Q: The target is a bacterial protein listed as a dehydrogenase, possibly just one domain of it.

Target sequence: MKKFFLFAFALFLSTSLHAQTEKELITDTINDYIEGTSYGNQDQVRNAFHPDLNLYSIRNGKLNVWFGQDYINGIIEGRDTGRKGKILSIDYENDVAVAKAEIIIPGRDAPFIDYFMLAKADGKWTIIHKAYTVKTSD

Starting nanobody: QLQLVESGGGLVQAGGSMRLSCAASGSIPKSTMGWHRQAPGKQRELVAAISMVVEIEDDSVKGRFTISRDNTKNTVYLQMNSLKVEDTAVYYCARRKIINNKVYKYWGQGTQVTVSS

The predicted pose of the binder on its target:
């Protein structure tokens, strides 16, 4: 007499884990940078930056380098700068990303364009470099 | 407990328009509010987000969808124009707050948007 195989299927009562997508995590990092520079929150910007981040621009045809720690230390705590940002694009592969934002600063004739390079280390996206320029007119 | 209630979903023909609303039970100016969507068999994806100082619209909806907010009503909106069959999904409102350097994220129940050809 053959025994019937009883397969006990464990009922997985999986609680829905809300995992953030990579684009969502990258957006959160860029938001922290823009909000921190808008409301004057050094710790929020520091959370968005890699410690070794520098900022790059062209001034008078030459590369200008702004050390990231000097940039953060120049943020006046609690000062609302009126800056606003629009994230224009995010492109990522695995643990590296490039993003573009428009930064509007009150009193300036034209916005800035920020290009971010980001990397994910130990589950955290940080901005590792920023290059920026004045947006050209239409 | 904070609640987010989506409304405005339903059935619409391709090329049509629809406006989603998300009412929050509390003040939204200090939060980043967002819309996410999940199509059948796909991962939930960011559609748009807005705060007092930052906005993003995902590349897949740029030029067709617009996020906006009314702080007096604690409500965020998603205006969806030129709808495509690919936009068919459950749309979720999300709220992100930072309190004492800790991130809190809240989700609504979702509203179905169905775009027919």
């Amino acid at each position: 007499m053959k025994k019937f195989f009883l397969f006990a299927f464990a009922l997985f009562l999986s609680t829905s884990l809300h995992a953030q997508t990579e684009k969502e995590l990258i957006t959160d990092t860029i938001n922290d940078y823009i909000e921190g520079t808008s409301y004057g929150n050094q710790d929020q910007v520091r959370n968005a930056f890699h410690p070794d981040l520098n900022l790059y621009s062209i001034r008078n045809g030459k590369l200008n380098v702004w050390f990231g720690q000097d940039y953060i230390n120049g943020i006046i705590e609690g000062r609302d700068t009126g800056r606003k940002g629009k994230i224009l694009s995010i492109d990522y592969e695995n643990d590296v990303a490039v993003a573009k934002a428009e930064i509007i600063i009150p009193g300036r004739d034209a916005p800035f364009i920020d290009y971010f390079m980001l990397a994910k280390a130990d589950g955290k996206w940080t901005i590792i470099h920023k290059a920026y320029t004045v947006k050209t007119s239409d | 407990q904070l609640q987010l209630v989506e409304s405005g979903g339903g059935l619409v023909q391709a090329g049509g328009s629809m406006r989603l609303s998300c009412a929050a039970s509390g003040s939204i100016p200090k939060s980043t509010m967002g819309w996410h969507r999940q199509a059948p068999g796909k991962q939930r994806e960011l559609v748009a987000a807005i705060s007092m100082v930052v906005e993003i619209e995902d590349d897949s909806v740029k030029g067709r969808f617009t996020i906006s907010r009314d702080n007096t009503k604690n409500t965020v909106y998603l205006q969806m124009n030129s709808l495509k069959v690919e936009d068919t999904a459950v749309y979720y409102c999300a709220r992100r707050k930072i309190i004492n350097n800790k991130v809190y994220k809240y989700w609504g129940q979702g509203t179905q948007v169905t775009v027919s050809s």

Where does this binder sit?

A: Against a largely acidic target helix carrying E24, D28, N31, D32 and E35, and the neighbouring strand, K84 to I90. Binding effects here are model predictions, and experiments might show otherwise. Numbering is sequential along each chain. Mutations are always in the binder, and each variant is compared with the template, the best design so far.

Q: Take V to D at position 53 with E to Y at position 55, in CDR2. V53 rests against target E35, S38, Y39 and K84, E55 touches target K86, and both pair with the strand's backbone. Would this variant lose grip?

A: Yes, its predicted grip loosens, and no reliable pose emerges. Aspartate may repel target E35, but the mutations cannot be separated.

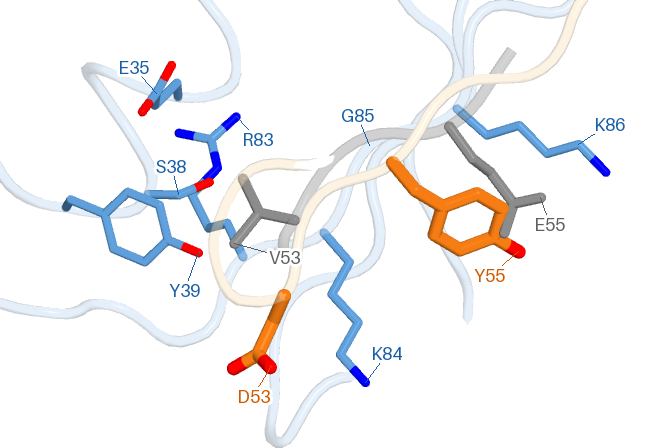
V to D at position 53 and E to Y at position 55 near target E35, Y39 and K86, with old side chains gray, new ones orange and target residues blue. In every panel, a dashed line is a polar contact in that particular model; the text goes by what most predictions agree on, which may be fewer bonds.

Q: Consider V to F at position 53 with V to L at position 54, whose valine touches target N31, I34 and I87. Would binding be worse or better?

A: Worse, as modelled, with the binder's placement uncertain. Either larger side chain might crowd the site.

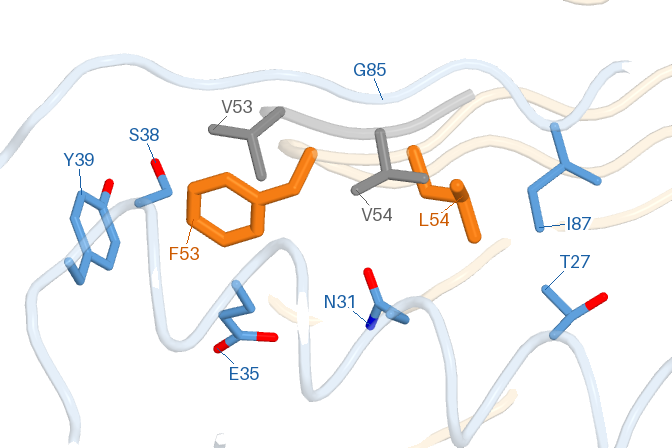
V to F at position 53 and V to L at position 54, near target N31, Y39 and I87.

Q: Should V to Q at position 53 alone, beside target E35 and Y39, count as a gain-of-binding variant?

A: No, it is predicted to lose binding. With no dependable pose, contacts cannot say why.

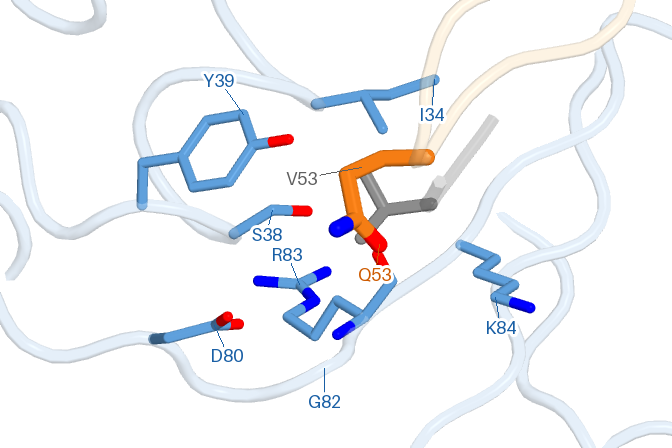
V to Q at position 53, near target I34, S38 and Y39.

Q: Would V to I at position 54, against target N31, I34 and I87, be worth keeping alongside V to P at position 103, a CDR3 residue without lasting target contact?

A: Yes, predicted binding improves, and both enter the template. Isoleucine keeps the same partners, while proline gains none. The extra carbon may fill space better, though proline could also help by stiffening its loop.

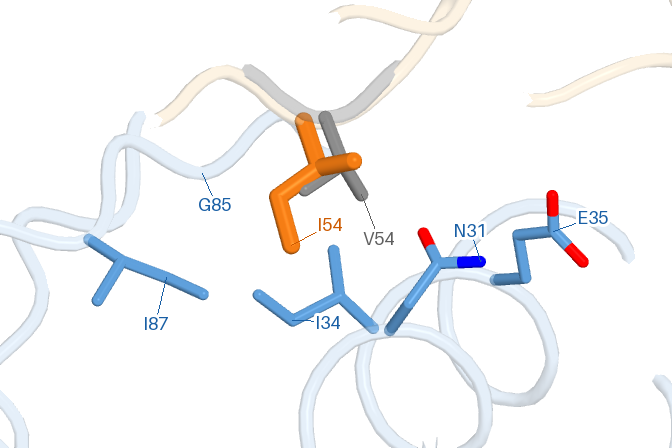
V to I at position 54, near target N31, I34 and I87.

Q: In this template, CDR2's I56 lies against target I87 and I90. Would I to F at position 56 loosen the grip?

A: No, the modelled grip tightens, making this the template. Phenylalanine meets the same two isoleucines, probably covering their hydrophobic surface more fully.

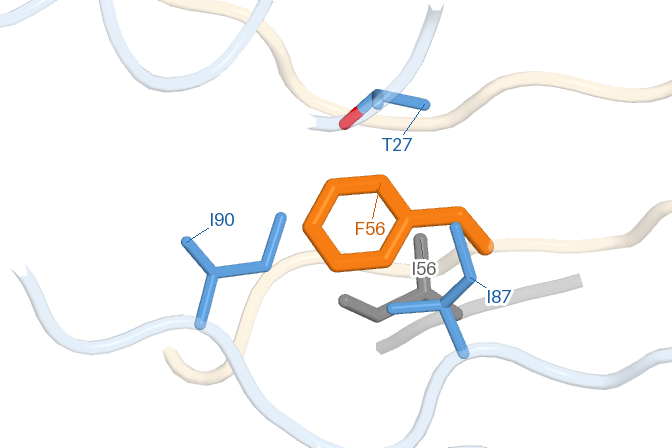
I to F at position 56, near target T27, I87 and I90.

Q: Binder E55 forms backbone hydrogen bonds with target G85 and I87. Would E to Q at position 55 make binding worse or better?

A: Neither, by prediction, so the template stays. Those bonds persist, although binder V53 loses touch with target S38. Pairing through the backbone presumably makes this side chain's charge matter little.

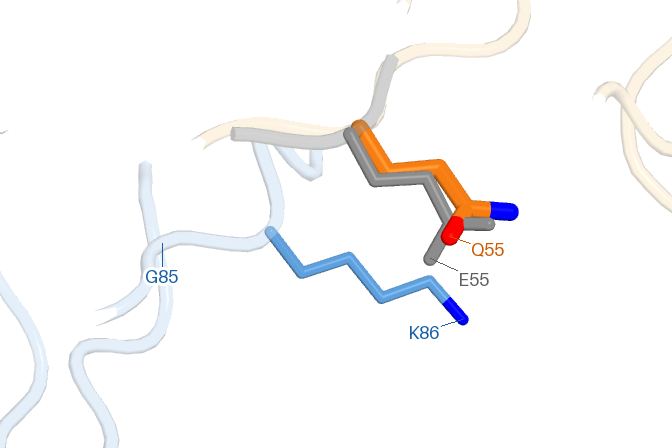
E to Q at position 55, near target G85 and K86.

Q: Is F to R at position 56, replacing the ring on target I87 and I90, a gain-of-binding variant?

A: No, computed binding falls. Arginine still touches both and hydrogen-bonds to target T27, but the binder shifts, trading several contacts elsewhere. A charged group likely suits this oily patch poorly.

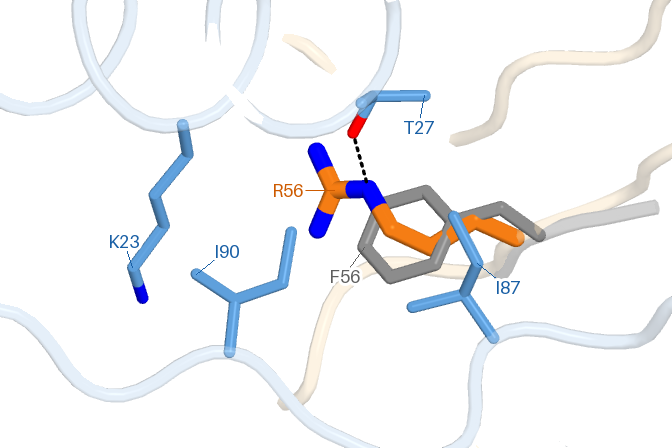
F to R at position 56, near target T27, I87 and I90.

Q: Would V to H at position 53 with I to Q at position 54 be worth keeping? The old pair nestles against target residues including I34, Y39 and I87.

A: No, predicted binding declines sharply. Histidine adds hydrogen bonds to target E35 and D80, and glutamine keeps isoleucine's partners. Burying polar groups may cost more than those bonds repay, though neither mutation is isolated.

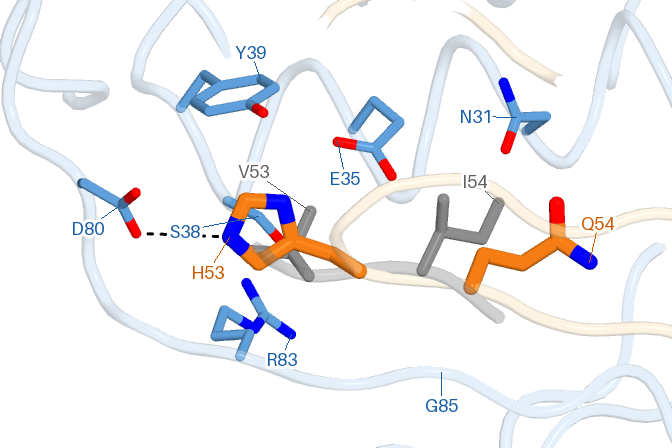
V to H at position 53 and I to Q at position 54, near target N31, E35 and D80.

Q: CDR2's S51 hydrogen-bonds to target N31. Would S to R at position 51 lose grip?

A: Yes, the expected grip loosens greatly, leaving no trustworthy pose. Arginine may simply be too long for serine's space.

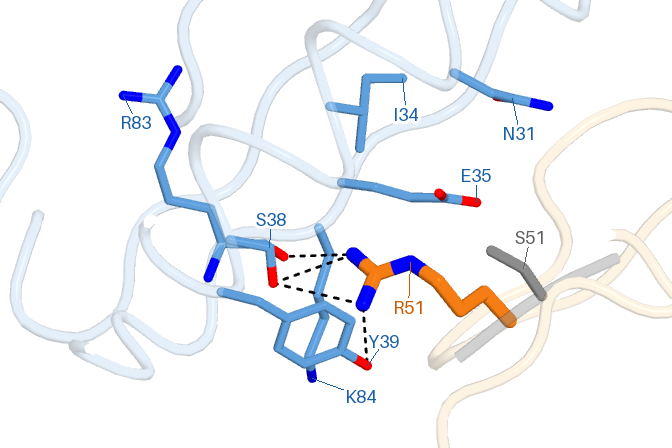
S to R at position 51, near target N31, I34 and E35.

Q: On the current template, V53 contacts target I34, E35, S38 and Y39. Would V to Q at position 53 bind worse or better here?

A: Far worse, in the prediction. Glutamine keeps the backbone pairing and hydrogen-bonds to target Y39, but no longer rests on S38. The spot seems to prefer something small and nonpolar.

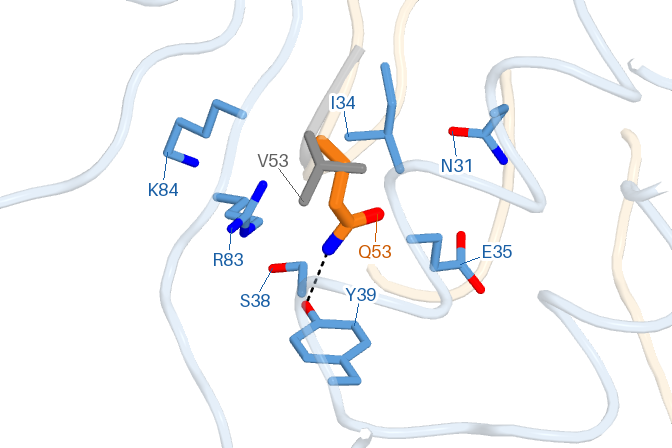
V to Q at position 53 near target I34, E35 and Y39, with the old binder laid onto the new pose.

Q: Does I to V at position 54 with F to V at position 56 gain binding? Between them, the old residues cover target N31, I34, I87 and I90.

A: No, it loses heavily in modelled binding. V54 keeps its partners, but V56 no longer reaches target I90. Together, the smaller side chains probably bury too little hydrophobic surface.

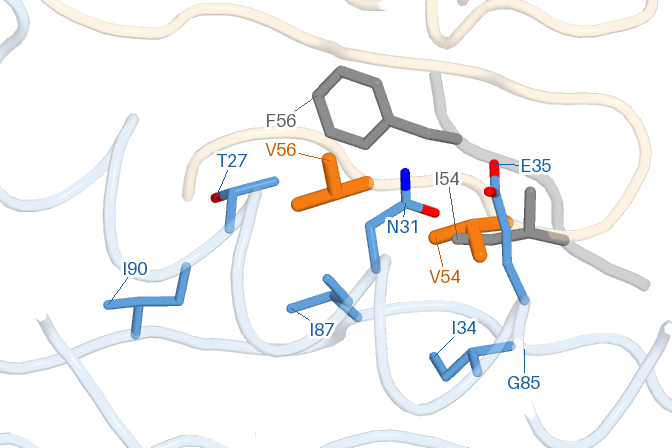
I to V at position 54 and F to V at position 56, near target I34, I87 and I90.

Q: Would S to N at position 51 with R to G at position 96 be worth adopting? The serine bonds to target N31, and the CDR3 arginine forms salt bridges with target D28 and D32.

A: No, computed binding declines. Asparagine preserves the bond to N31, whereas glycine makes no lasting contact. The missing bridges are the likelier cause, though asparagine may contribute.

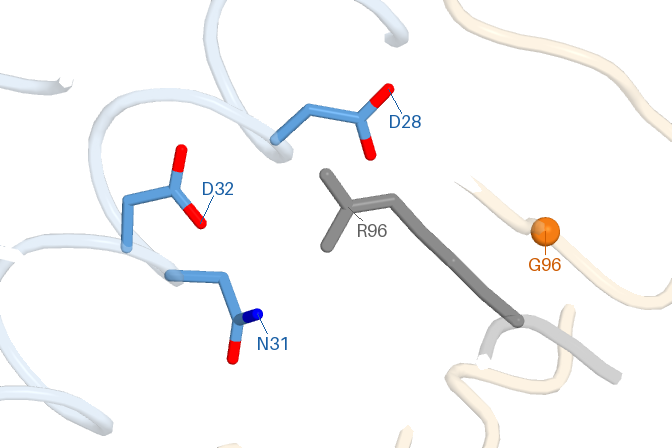
R to G at position 96, near target D28, N31 and D32.

Q: Would R to Y at position 96, changing only that bridging arginine, lose grip?

A: Yes, the predicted grip becomes far looser. Tyrosine leans on target D28 but forms neither salt bridge, suggesting that bulk cannot replace positive charge.

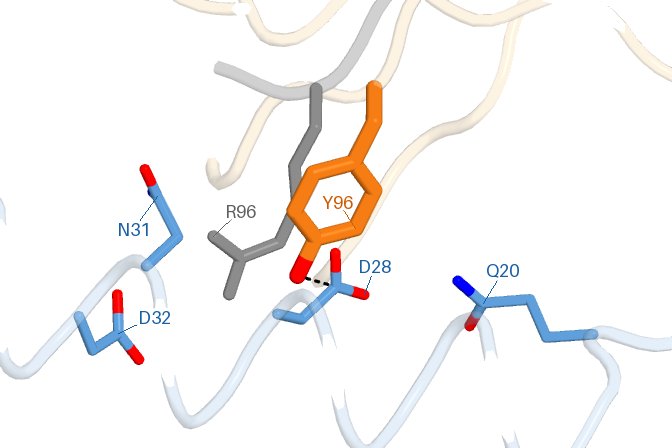
R to Y at position 96, near target D28 and D32.

Q: Hypothetically, would R to E at position 96, facing the same two aspartates, be worse or better?

A: Worse, as computed. The bridges vanish and the binder shifts, with glutamate close to target D28 and probably repelled. The contacts do not explain why tyrosine costs more.

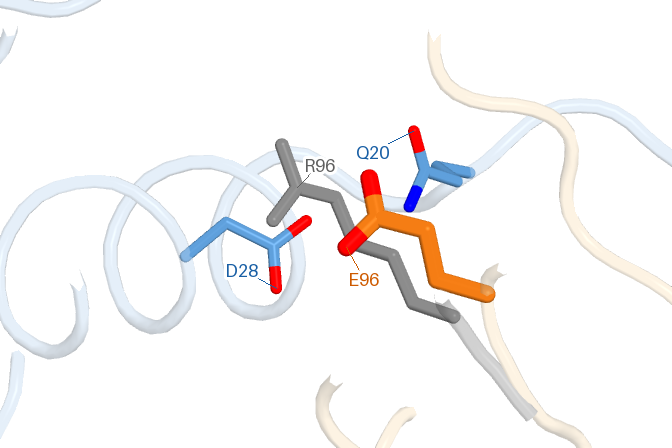
R to E at position 96 near target Q20 and D28, with the old binder laid onto the new pose.

Q: In the template, CDR1's T32 hydrogen-bonds to target N31. Should T to V at position 32 be considered a gain-of-binding variant?

A: Yes, it gains predicted binding and becomes the template. Valine rests against N31, and the binder's framework R44 gains a salt bridge to target E24. A similarly shaped nonpolar group may be cheaper to bury than threonine's hydroxyl.

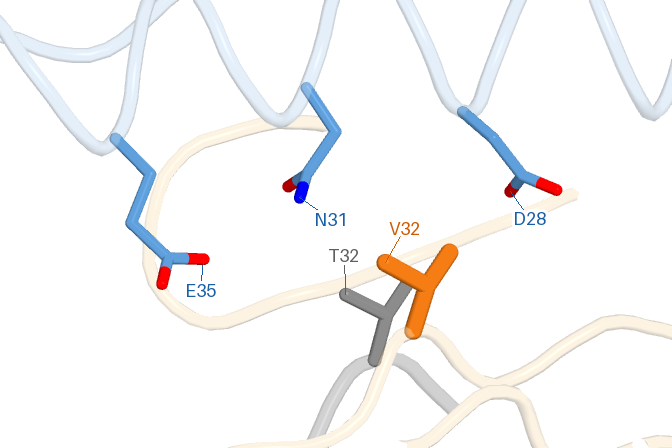
T to V at position 32, near target D28, N31 and E35.

Q: Binder R96 still bridges to target D28 and D32. Would R to I at position 96 be worth keeping?

A: No, expected binding drops steeply. The pose moves, isoleucine touches target E24 instead, and binder R44 loses its salt bridge. Again, the lost positive charge is the likely cause.

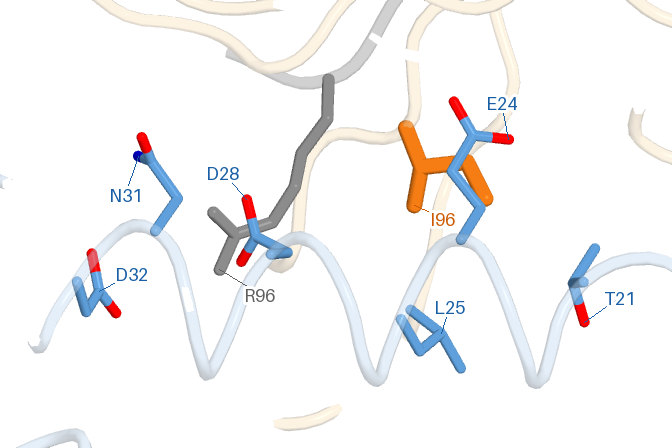
R to I at position 96, near target E24, D28 and D32.

Q: Which design ranks best overall?

A: The one combining T to V at position 32, V to I at position 54, I to F at position 56 and V to P at position 103. It is predicted to bind far better than the start, with a confidently modelled interface.

Its sequence: QLQLVESGGGLVQAGGSMRLSCAASGSIPKSVMGWHRQAPGKQRELVAAISMVIEFEDDSVKGRFTISRDNTKNTVYLQMNSLKVEDTAVYYCARRKIINNKPYKYWGQGTQVTVSS

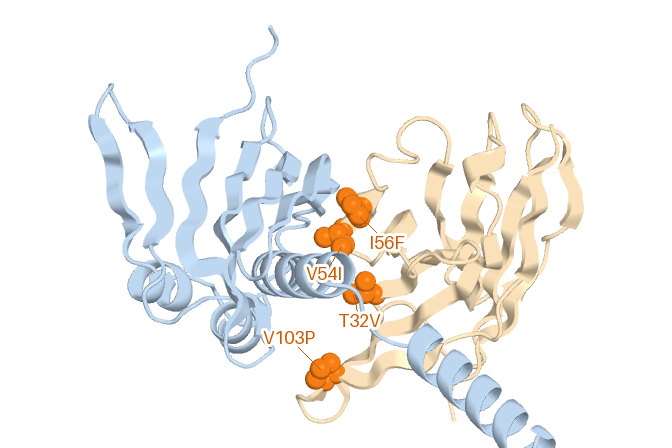
The whole final complex, target pale blue and binder pale orange, with side chains that differ from the start as orange spheres.

Q: What does this target want from a binder?

A: The predictions favor a CDR2 whose backbone at positions 53 and 55 pairs with the target strand, with nonpolar side chains sized to fit: valine at 53, probably isoleucine at 54, and phenylalanine at 56. Position 55 accepts glutamate or glutamine. Along the helix, they favor binder V32 and S51 beside target N31, and binder R96 opposite target D28 and D32, while binder R44 and K105 pair with target E24. They disfavor larger or polar residues at 53, arginine at 51 or 56, shrinking 54 and 56 together, and giving up the positive charge at 96.